# A nanobody against a Spo0A homolog

A phenylalanine on a strand, with an isoleucine beside it, offered a hydrophobic foothold among the charged residues of this site. The target was a bacterial homolog of stage 0 sporulation protein A (Spo0A), and the binder was a nanobody. Nothing here was measured: every structure and every effect on binding was a prediction.

Target sequence: MPKKKIMVIDDNKEFLEELQEMLNLTGYDTVVFSDGTSALKMVSKIKPDVILLDLKLGKKSGFHVASELKRFRKTANIPIIGMTGFYVEKEHAKRMNTVGVKTFLIKPFDSSEAIAKIKAVLKKKK

Starting nanobody: EVQLVESGGGVVQPGGSLRLSCVASRIDVSDNVMAWYRQTPGNQRDWLATIDFRDETIYADSVKGRFTVSRDNAKNTVYLQMNSLRPEDTALYYCRDKSGNYWGQGTLVTVSS

Structure prediction before any mutation:
Amino acid sequence: MPKKKIMVIDDNKEFLEELQEMLNLTGYDTVVFSDGTSALKMVSKIKPDVILLDLKLGKKSGFHVASELKRFRKTANIPIIGMTGFYVEKEHAKRMNTVGVKTFLIKPFDSSEAIAKIKAVLKKKK
Amino acid sequence: EVQLVESGGGVVQPGGSLRLSCVASRIDVSDNVMAWYRQTPGNQRDWLATIDFRDETIYADSVKGRFTVSRDNAKNTVYLQMNSLRPEDTALYYCRDKSGNYWGQGTLVTVSS
Repeated sequence: MPKKKIMVIDDNKEFLEELQEMLNLTGYDTVVFSDGTSALKMVSKIKPDVILLDLKLGKKSGFHVASELKRFRKTANIPIIGMTGFYVEKEHAKRMNTVGVKTFLIKPFDSSEAIAKIKAVLKKKK
Repeated sequence: EVQLVESGGGVVQPGGSLRLSCVASRIDVSDNVMAWYRQTPGNQRDWLATIDFRDETIYADSVKGRFTVSRDNAKNTVYLQMNSLRPEDTALYYCRDKSGNYWGQGTLVTVSS
């Protein structure tokens, strides 16, 4: 079967490199973006099976990126896993639901936890 | 300061069951993301299970189907129900508040014949 494609959007380049390496070693095809604008331009070409989205993307909110993804028919059904810091709790969960981000990982997260979340999201997609 | 106190560890035969408890103070388990980890000698702590404030759960492959995480908000307690225990489940088990990055002291589980 073709590898599942993961798109990761996070403005921390070191984190992106570490996460990409881990996910690739796990058997995924991982594409990373350090900003939401570049990711939004490329998402329809890349056609990822799941997007891991940092909710704090430098000056632009990751919630805005999620909202844009949900506006377009070609990208609206791509499941989004939010990535958030541990200082962000119920308030962000409400905002995540508003833009269609139903699940999340709290940074720092273990690689096995990220893999388990990705598997769960991909299973529900069918 | 936040305190997490694990209990319920002990010695059990393979195939047996145990329920671990994690009683929290100065945080509400209902408002936080809580997780269980375990550690064997000479190794790093391994993530086992997470329960978020919506009661959504997720498990590591090594324990999925055998372990269940839950919580009782009235007792401010998180549980780990461990069934079909194996010798490789022998470890020190930790409760963690991932939202605030707090750890308990651990409770020892020994699975041996």

Residues were numbered sequentially along each chain, not by an antibody scheme. At the start, the binder's Val33 lay against target Phe104 and Ile106, while its framework Trp47 covered target Asp110, Ser112, Glu113 and Ala116. Each design was built on the best one so far, called the baseline, and compared with it.

## CDR2 and the surface around Phe104

The first design combined R54Y and S99N. The binder's Arg54, in CDR2, had hydrogen-bonded to the backbone of target Lys102, and Ser99, in CDR3, had only grazed target Phe86, Tyr87 and Ile106. Placed in the baseline, the pair left predicted binding about where it was, and neither swap was kept. Tyr54 bonded to the backbone of target Lys94, and Asn99 to that of target Val88. These bonds may have been worth no more than what they replaced, or the swaps may have offset each other.

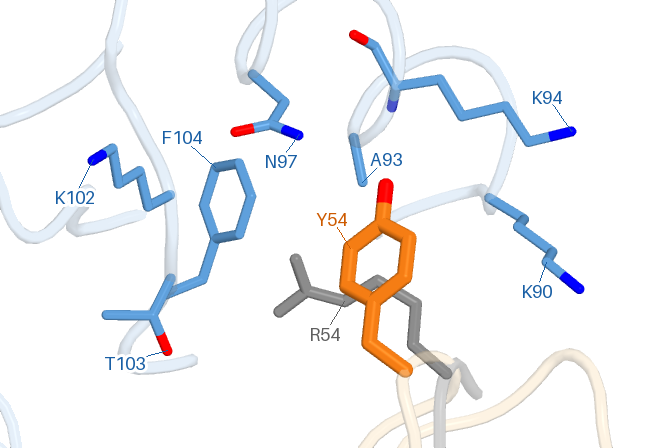
R54Y near target Ala93, Lys94 and Lys102, with the old side chain gray, the new one orange and the target's residues blue. Here and below, any dashes link polar atoms that lie close in one sampled model; the text goes by what most predictions agree on, which may be fewer bonds.

R54F alone again replaced the arginine that bonded to the target's Lys102 backbone. What this variant did to predicted binding was improve it greatly, and it became the baseline. Phe54 settled on target Ala93. Elsewhere, binder Glu56 gained a salt bridge to target Lys124, binder Lys98 leaned on target Ile106, and the hydrogen bond to target Asp110 passed from the binder's Tyr37 to its Trp47 backbone. A flat, uncharged ring probably suited the alanine's small nonpolar surface, ringed by lysines, better than a positive side chain did.

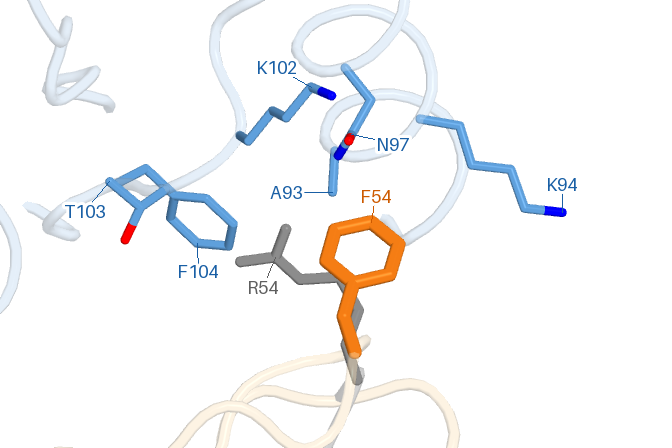
R54F among target Ala93, Lys94, Asn97, Lys102 and Phe104.

Next came F53G with N101V. The binder's Phe53 had nestled among target Val88, Glu89, Lys90, Ala93 and Phe104, and Asn101 in CDR3 had rested on target Phe86. Introducing both swaps sharply lowered predicted affinity, and the baseline stood. The complex could no longer be modelled with confidence. Glycine presumably left the ring's space empty, although the valine could have shared the blame.

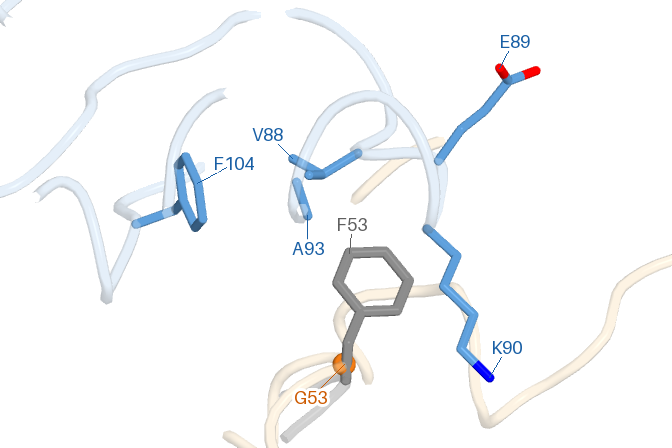
F53G beside target Val88, Glu89, Lys90, Ala93 and Phe104.

F53D replaced the same ring, this time with S99L, at a serine whose backbone now hydrogen-bonded to that of target Tyr87. The pair pushed predicted binding steeply downward and was dropped. Again no dependable binding arrangement emerged. Aspartate would have put a charge against nonpolar surface near target Glu89, and leucine might have crowded the backbone pairing, but the two effects could not be separated.

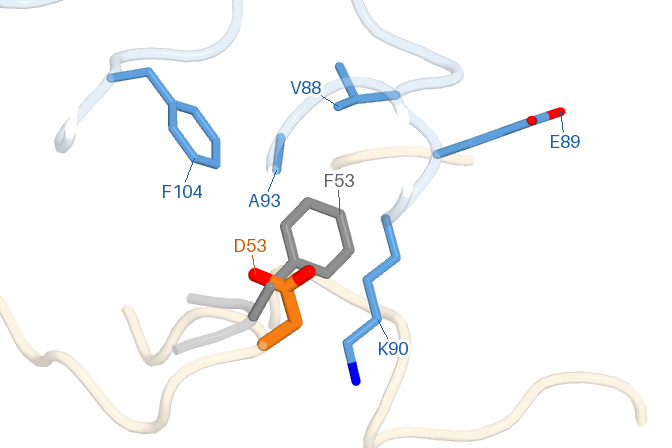
F53D, laid onto the earlier design's pose, with target Val88, Glu89, Lys90, Ala93 and Phe104.

## The binder's loops around Phe86, Lys90 and Ala93

The binder was then altered by G100N, at a CDR3 glycine that only brushed target Tyr87. Its predicted grip stayed much as it was, so the baseline kept glycine. Asn100 also just skimmed that tyrosine, apparently adding a side chain without finding a partner.

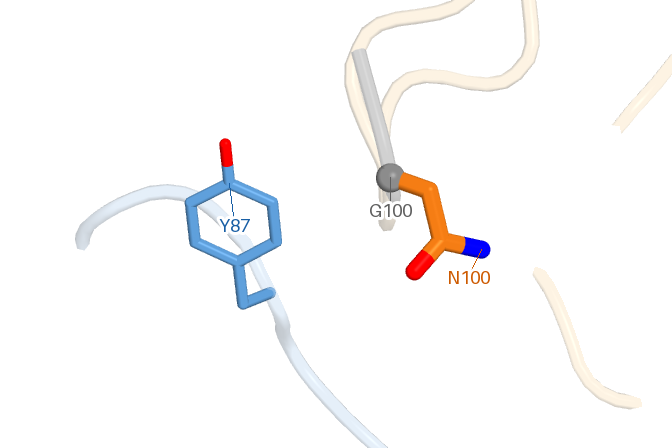
G100N next to target Tyr87.

D31E and F53Y changed the CDR1 aspartate that formed a salt bridge with target Lys90, and the ring that lay between target Val88, Ala93 and Phe104. Following these swaps, predicted binding was essentially unaltered, and they were not carried forward. Glu31 lay against Lys90 without the salt bridge. Tyr53 kept its packing on Val88, Lys90 and Ala93 and bonded to the Val88 backbone, but gave up Glu89 and Phe104. Position 53 seemed able to accept another aromatic ring.

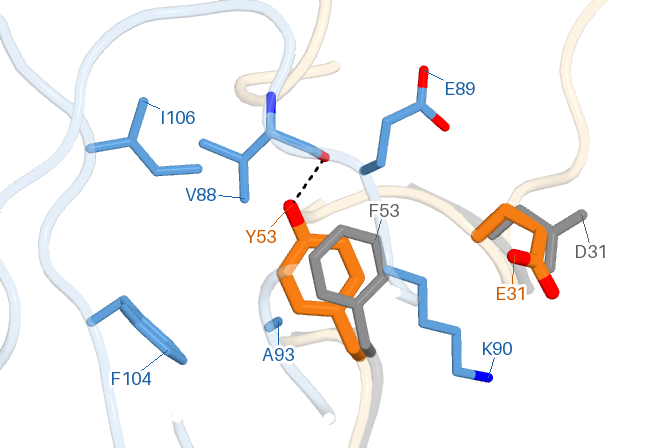
F53Y and D31E with target Val88, Glu89, Lys90, Ala93 and Phe104.

F54L and N101Y replaced the binder residues resting on target Ala93 and Phe86, respectively. In the baseline, they shifted predicted binding very unfavorably and were set aside. Leu54 left Ala93 and barely reached target Asn97 and Lys102. Tyr101 spread over target Phe86, Lys107 and Pro108 and bonded to the Lys107 backbone, yet the backbone bond between binder Ser99 and target Tyr87 disappeared. The bond to target Asp110 also reverted from binder Trp47 to Tyr37. The tyrosine's new contacts evidently could not make up for these changes.

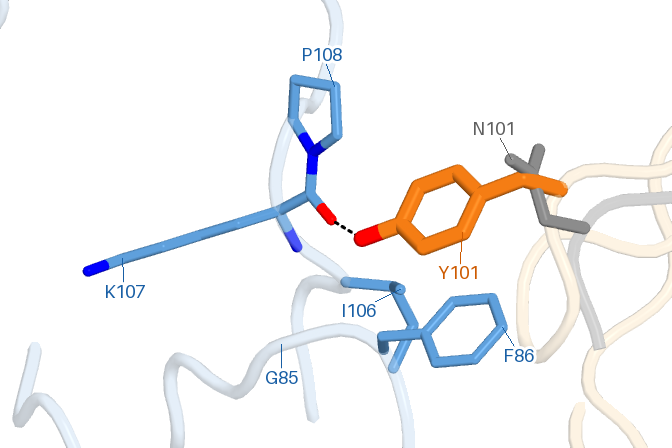
N101Y with target Phe86, Ile106, Lys107 and Pro108.

Another design paired F54L with S99G, removing the ring on target Ala93 and the serine paired with target Tyr87. The computed effect was a large reduction in binding, and the baseline held. Leu54 made no lasting contact, and Gly99 only brushed target Phe86 and Tyr87. The Asp110 bond again returned to binder Tyr37, and binder Lys98 left target Ile106. Both leucine designs lost Ala93, suggesting that hydrophobicity alone was not enough at position 54, though each carried a second swap.

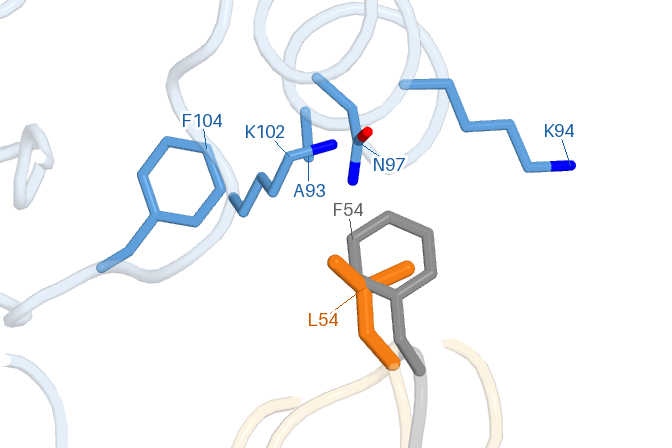
F54L near target Ala93, Lys94, Asn97 and Lys102.

In CDR1, D31N removed the charge paired with target Lys90, and N32R replaced an asparagine with no stable target contact. Introducing them raised predicted affinity, and both entered the baseline. Asn31 lightly touched target Val88, Glu89 and Lys90, Arg32 grazed Glu89, and binder Lys98 slipped off target Ile106. These contacts did not explain the gain. One possibility was that a more positive loop sat more comfortably near the acidic Glu89.

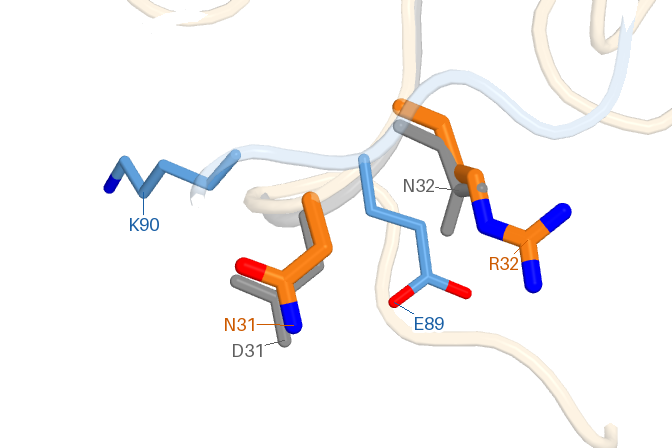
D31N and N32R beside target Glu89 and Lys90.

N31L was then tried with S99N. The binder's Asn31 had been only lightly engaged with target residues 88 to 90, while Ser99 had paired backbone to backbone with target Tyr87 and Val88 and made a further bond to the Val88 backbone. Together the swaps drove predicted binding far downward and were discarded. Leu31 leaned on target Lys90, and Asn99 bonded to the Val88 backbone without the backbone pairing. That loss could explain why S99N had seemed harmless in the starting design, which had no pairing to lose, though leucine may also have contributed.

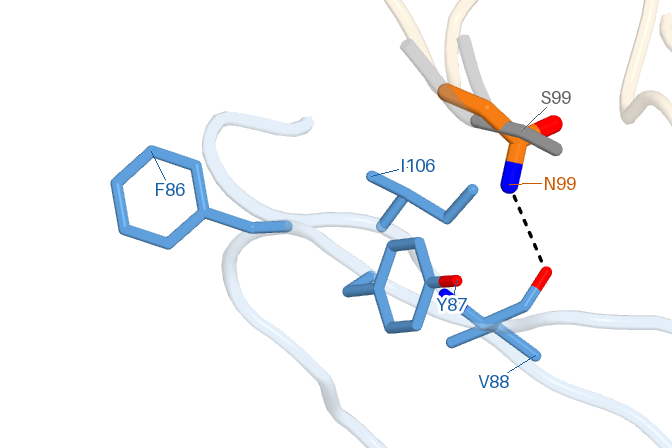
S99N with target Phe86, Tyr87, Val88 and Ile106.

## The Tyr87–Glu89 loop and the helix at Ala116

The next design carried I58L and G100Y. The binder's Ile58 had rested on target Ala116 and Lys117, and Gly100 had scarcely reached target Tyr87. The predicted grip was tightened, and this design became the baseline. Leu58 kept the same helix contacts, while Tyr100 lay against target Tyr87 and Glu89 and hydrogen-bonded to Glu89. Binder Asn31 now also bonded to Glu89 and the target's Lys90 backbone, although Ser99 lost its backbone pairing with Val88. The new contacts pointed to tyrosine as the likelier cause, but neither swap was tested alone.

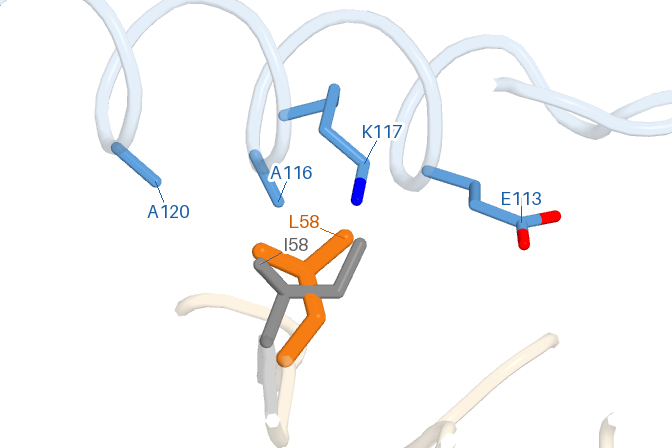
I58L against target Glu113, Ala116, Lys117 and Ala120.

R32N restored the original CDR1 asparagine in place of an arginine that by then had no persistent target contact. Following this swap, predicted binding was reduced, so arginine stayed. Asn32 merely brushed target Glu89. Arg32 therefore mattered in a way the contacts did not show, perhaps through longer-range attraction to that glutamate or through the shape of the loop.

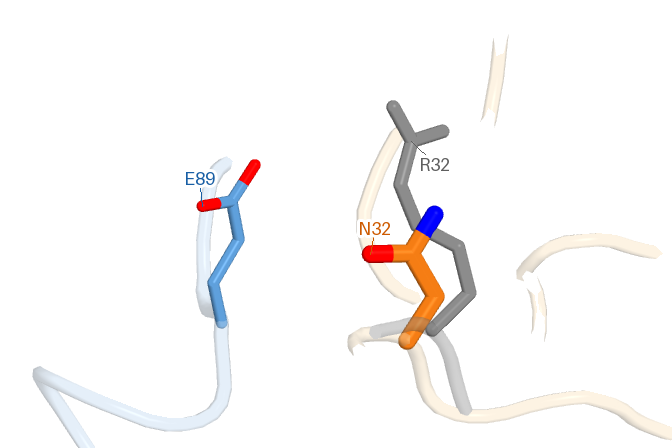
R32N near target Glu89.

S99N and Y100R changed neighbors in CDR3. Ser99 had bonded to the backbones of target Tyr87 and Val88, and Tyr100 had covered target Tyr87 and bonded to Glu89. The pair shifted predicted binding strongly for the worse and was not kept. Arg100 stayed on Tyr87 and formed a salt bridge with Glu89, but Asn99 kept only a bond to the Val88 backbone, and binder Asn31 lost its hold on Glu89 and Lys90. An exposed salt bridge was probably a poor exchange for that network.

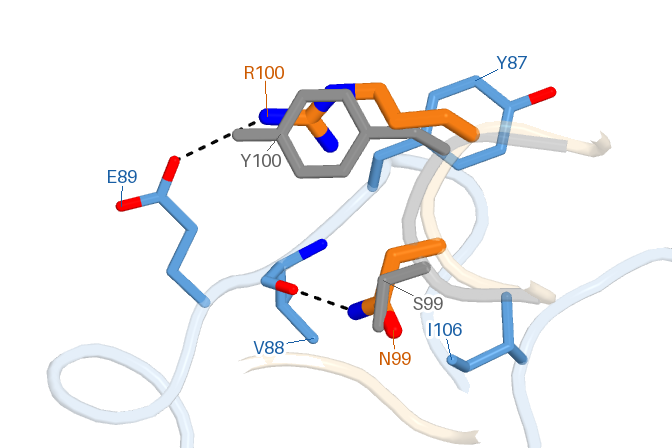
S99N and Y100R with target Tyr87, Val88, Glu89 and Ile106.

L58P and Y100F replaced the leucine on target Ala116 and Lys117 and the tyrosine on target Tyr87 and Glu89. What this variant did to predicted binding was cut it substantially, leaving the baseline in place. Pro58 hardly reached the helix. Phe100 kept the packing but had no hydroxyl for Glu89, and binder Asn31 again lost its contacts. Either the missing hydroxyl or proline's short, rigid ring could have been responsible.

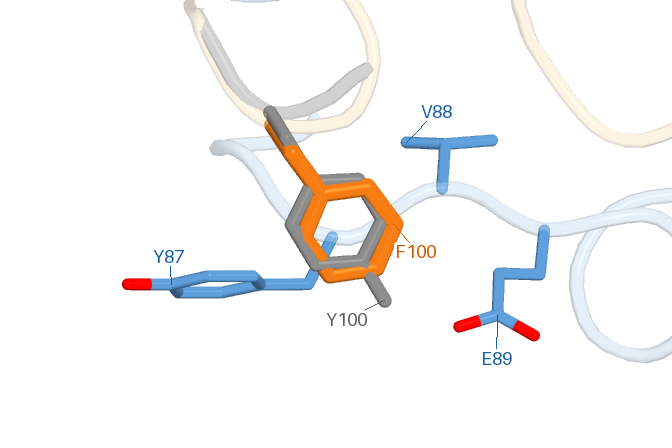
Y100F beside target Tyr87, Val88 and Glu89.

N31Q and Y100L changed the binder residues that hydrogen-bonded to target Glu89. Introducing them lowered predicted affinity by a wide margin, and both were dropped. Gln31 only skimmed Glu89 and Lys90, and Leu100 packed on Tyr87 alone. The binder also lost the bonds from Thr50 to target Glu113 and from Ser99 to Tyr87, along with Asn101's contact with Phe86. Releasing Glu89 may have unsettled the wider interface.

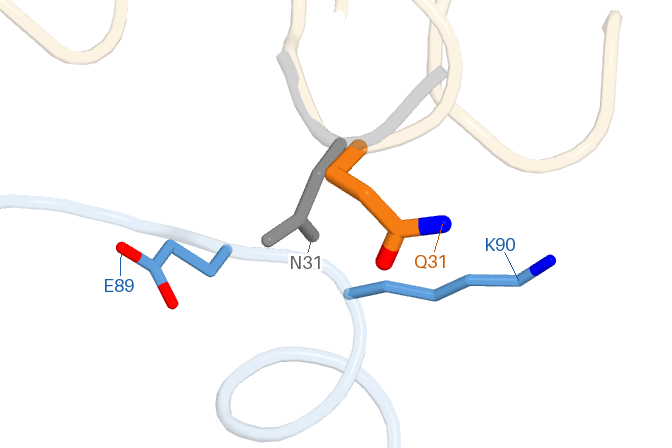
N31Q next to target Glu89 and Lys90.

N101V, now alone, replaced the binder asparagine resting on target Phe86. It pushed predicted binding sharply downward and was left out. Val101 found no lasting partner. Binder Arg32 and Ser99 picked up contacts with target Tyr87, but the Ser99–Tyr87 backbone bond was lost, as were the bonds from binder Asn31 to target Lys90 and binder Thr50 to target Glu113. Since that backbone bond had also vanished in the Tyr101 design, asparagine may have helped hold CDR3 in shape.

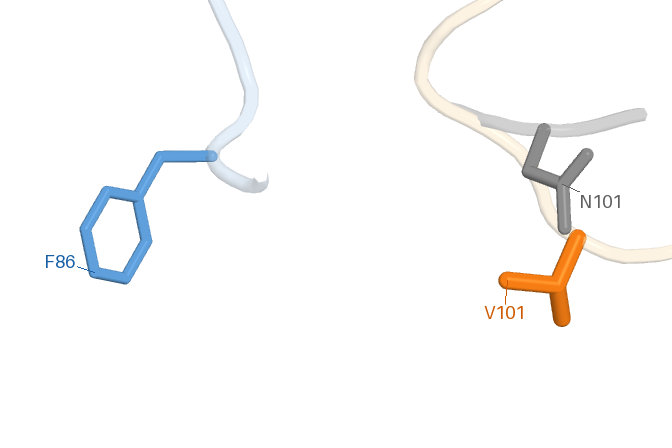
N101V near target Phe86.

The binder was also altered by F53Q and S99F, at the ring between target Val88 and Phe104 and the serine bonded to the target's Tyr87 and Val88 backbones. Its predicted grip was greatly loosened, and the baseline remained. Gln53 bonded to the Val88 backbone and touched Lys90 but abandoned Ala93 and Phe104. Phe99 covered target Phe86, Tyr87, Val88 and Ile106 without the serine's bonds, and binder Asn31 traded its Glu89 and Lys90 contacts for a backbone bond to Tyr87. Bulk at position 99 apparently could not compensate for the lost ring and hydrogen bonds.

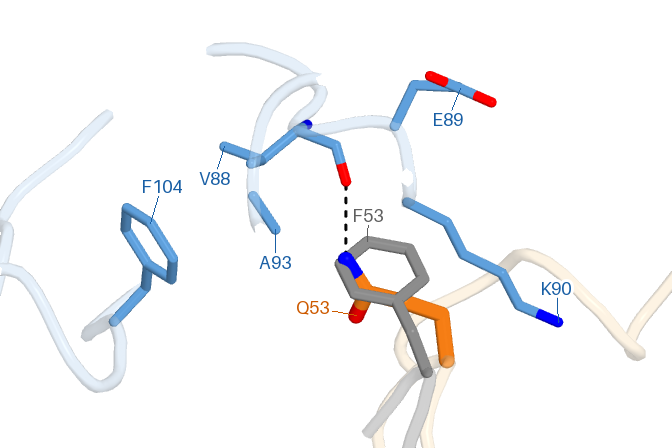
F53Q with target Val88, Glu89, Lys90, Ala93 and Phe104.

## The whole interface

The best design carried D31N, N32R, R54F, I58L and G100Y. It was predicted to bind far better than the starting nanobody, with a confidently modelled interface.

Final nanobody: EVQLVESGGGVVQPGGSLRLSCVASRIDVSNRVMAWYRQTPGNQRDWLATIDFFDETLYADSVKGRFTVSRDNAKNTVYLQMNSLRPEDTALYYCRDKSYNYWGQGTLVTVSS

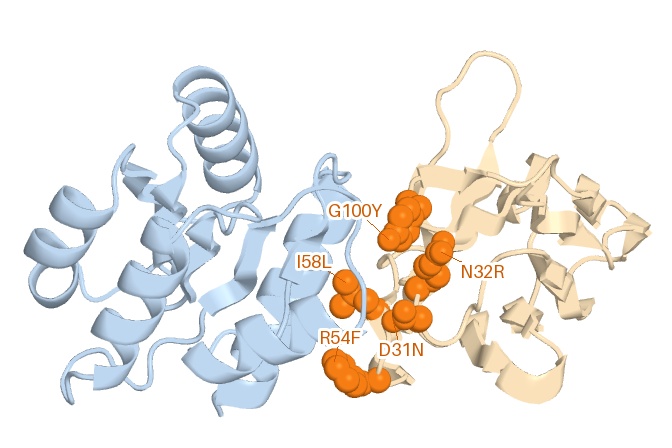
The final complex, with the target pale blue, the binder pale orange and the side chains that differ from the start as orange spheres.

The predictions favored aromatic rings at binder positions 53 and 54, covering target Ala93 and its neighbors, beside Val33 on target Phe104 and Ile106. Phenylalanine at 54 gave the clearest single gain. Along the target's 86–90 loop, they favored a small serine at 99 for backbone bonding, tyrosine at 100 and asparagine at 31 for Glu89, asparagine at 101 on Phe86, and arginine at 32.

On the helical side, the favored design kept Trp47 and an aliphatic residue at 58 against target Ala116. Binder Thr50 and Lys98 met target Glu113, while binder Glu56 and Asp61 paired with target Lys124 and Lys119. Of these binder positions, only 58 was varied.

The predictions argued most directly against valine at 101 and a return to asparagine at 32. Paired swaps also cautioned against nonaromatic residues at 53, leucine at 54, proline at 58, and replacing Asn31, Ser99 or Tyr100 once their hydrogen bonds had formed.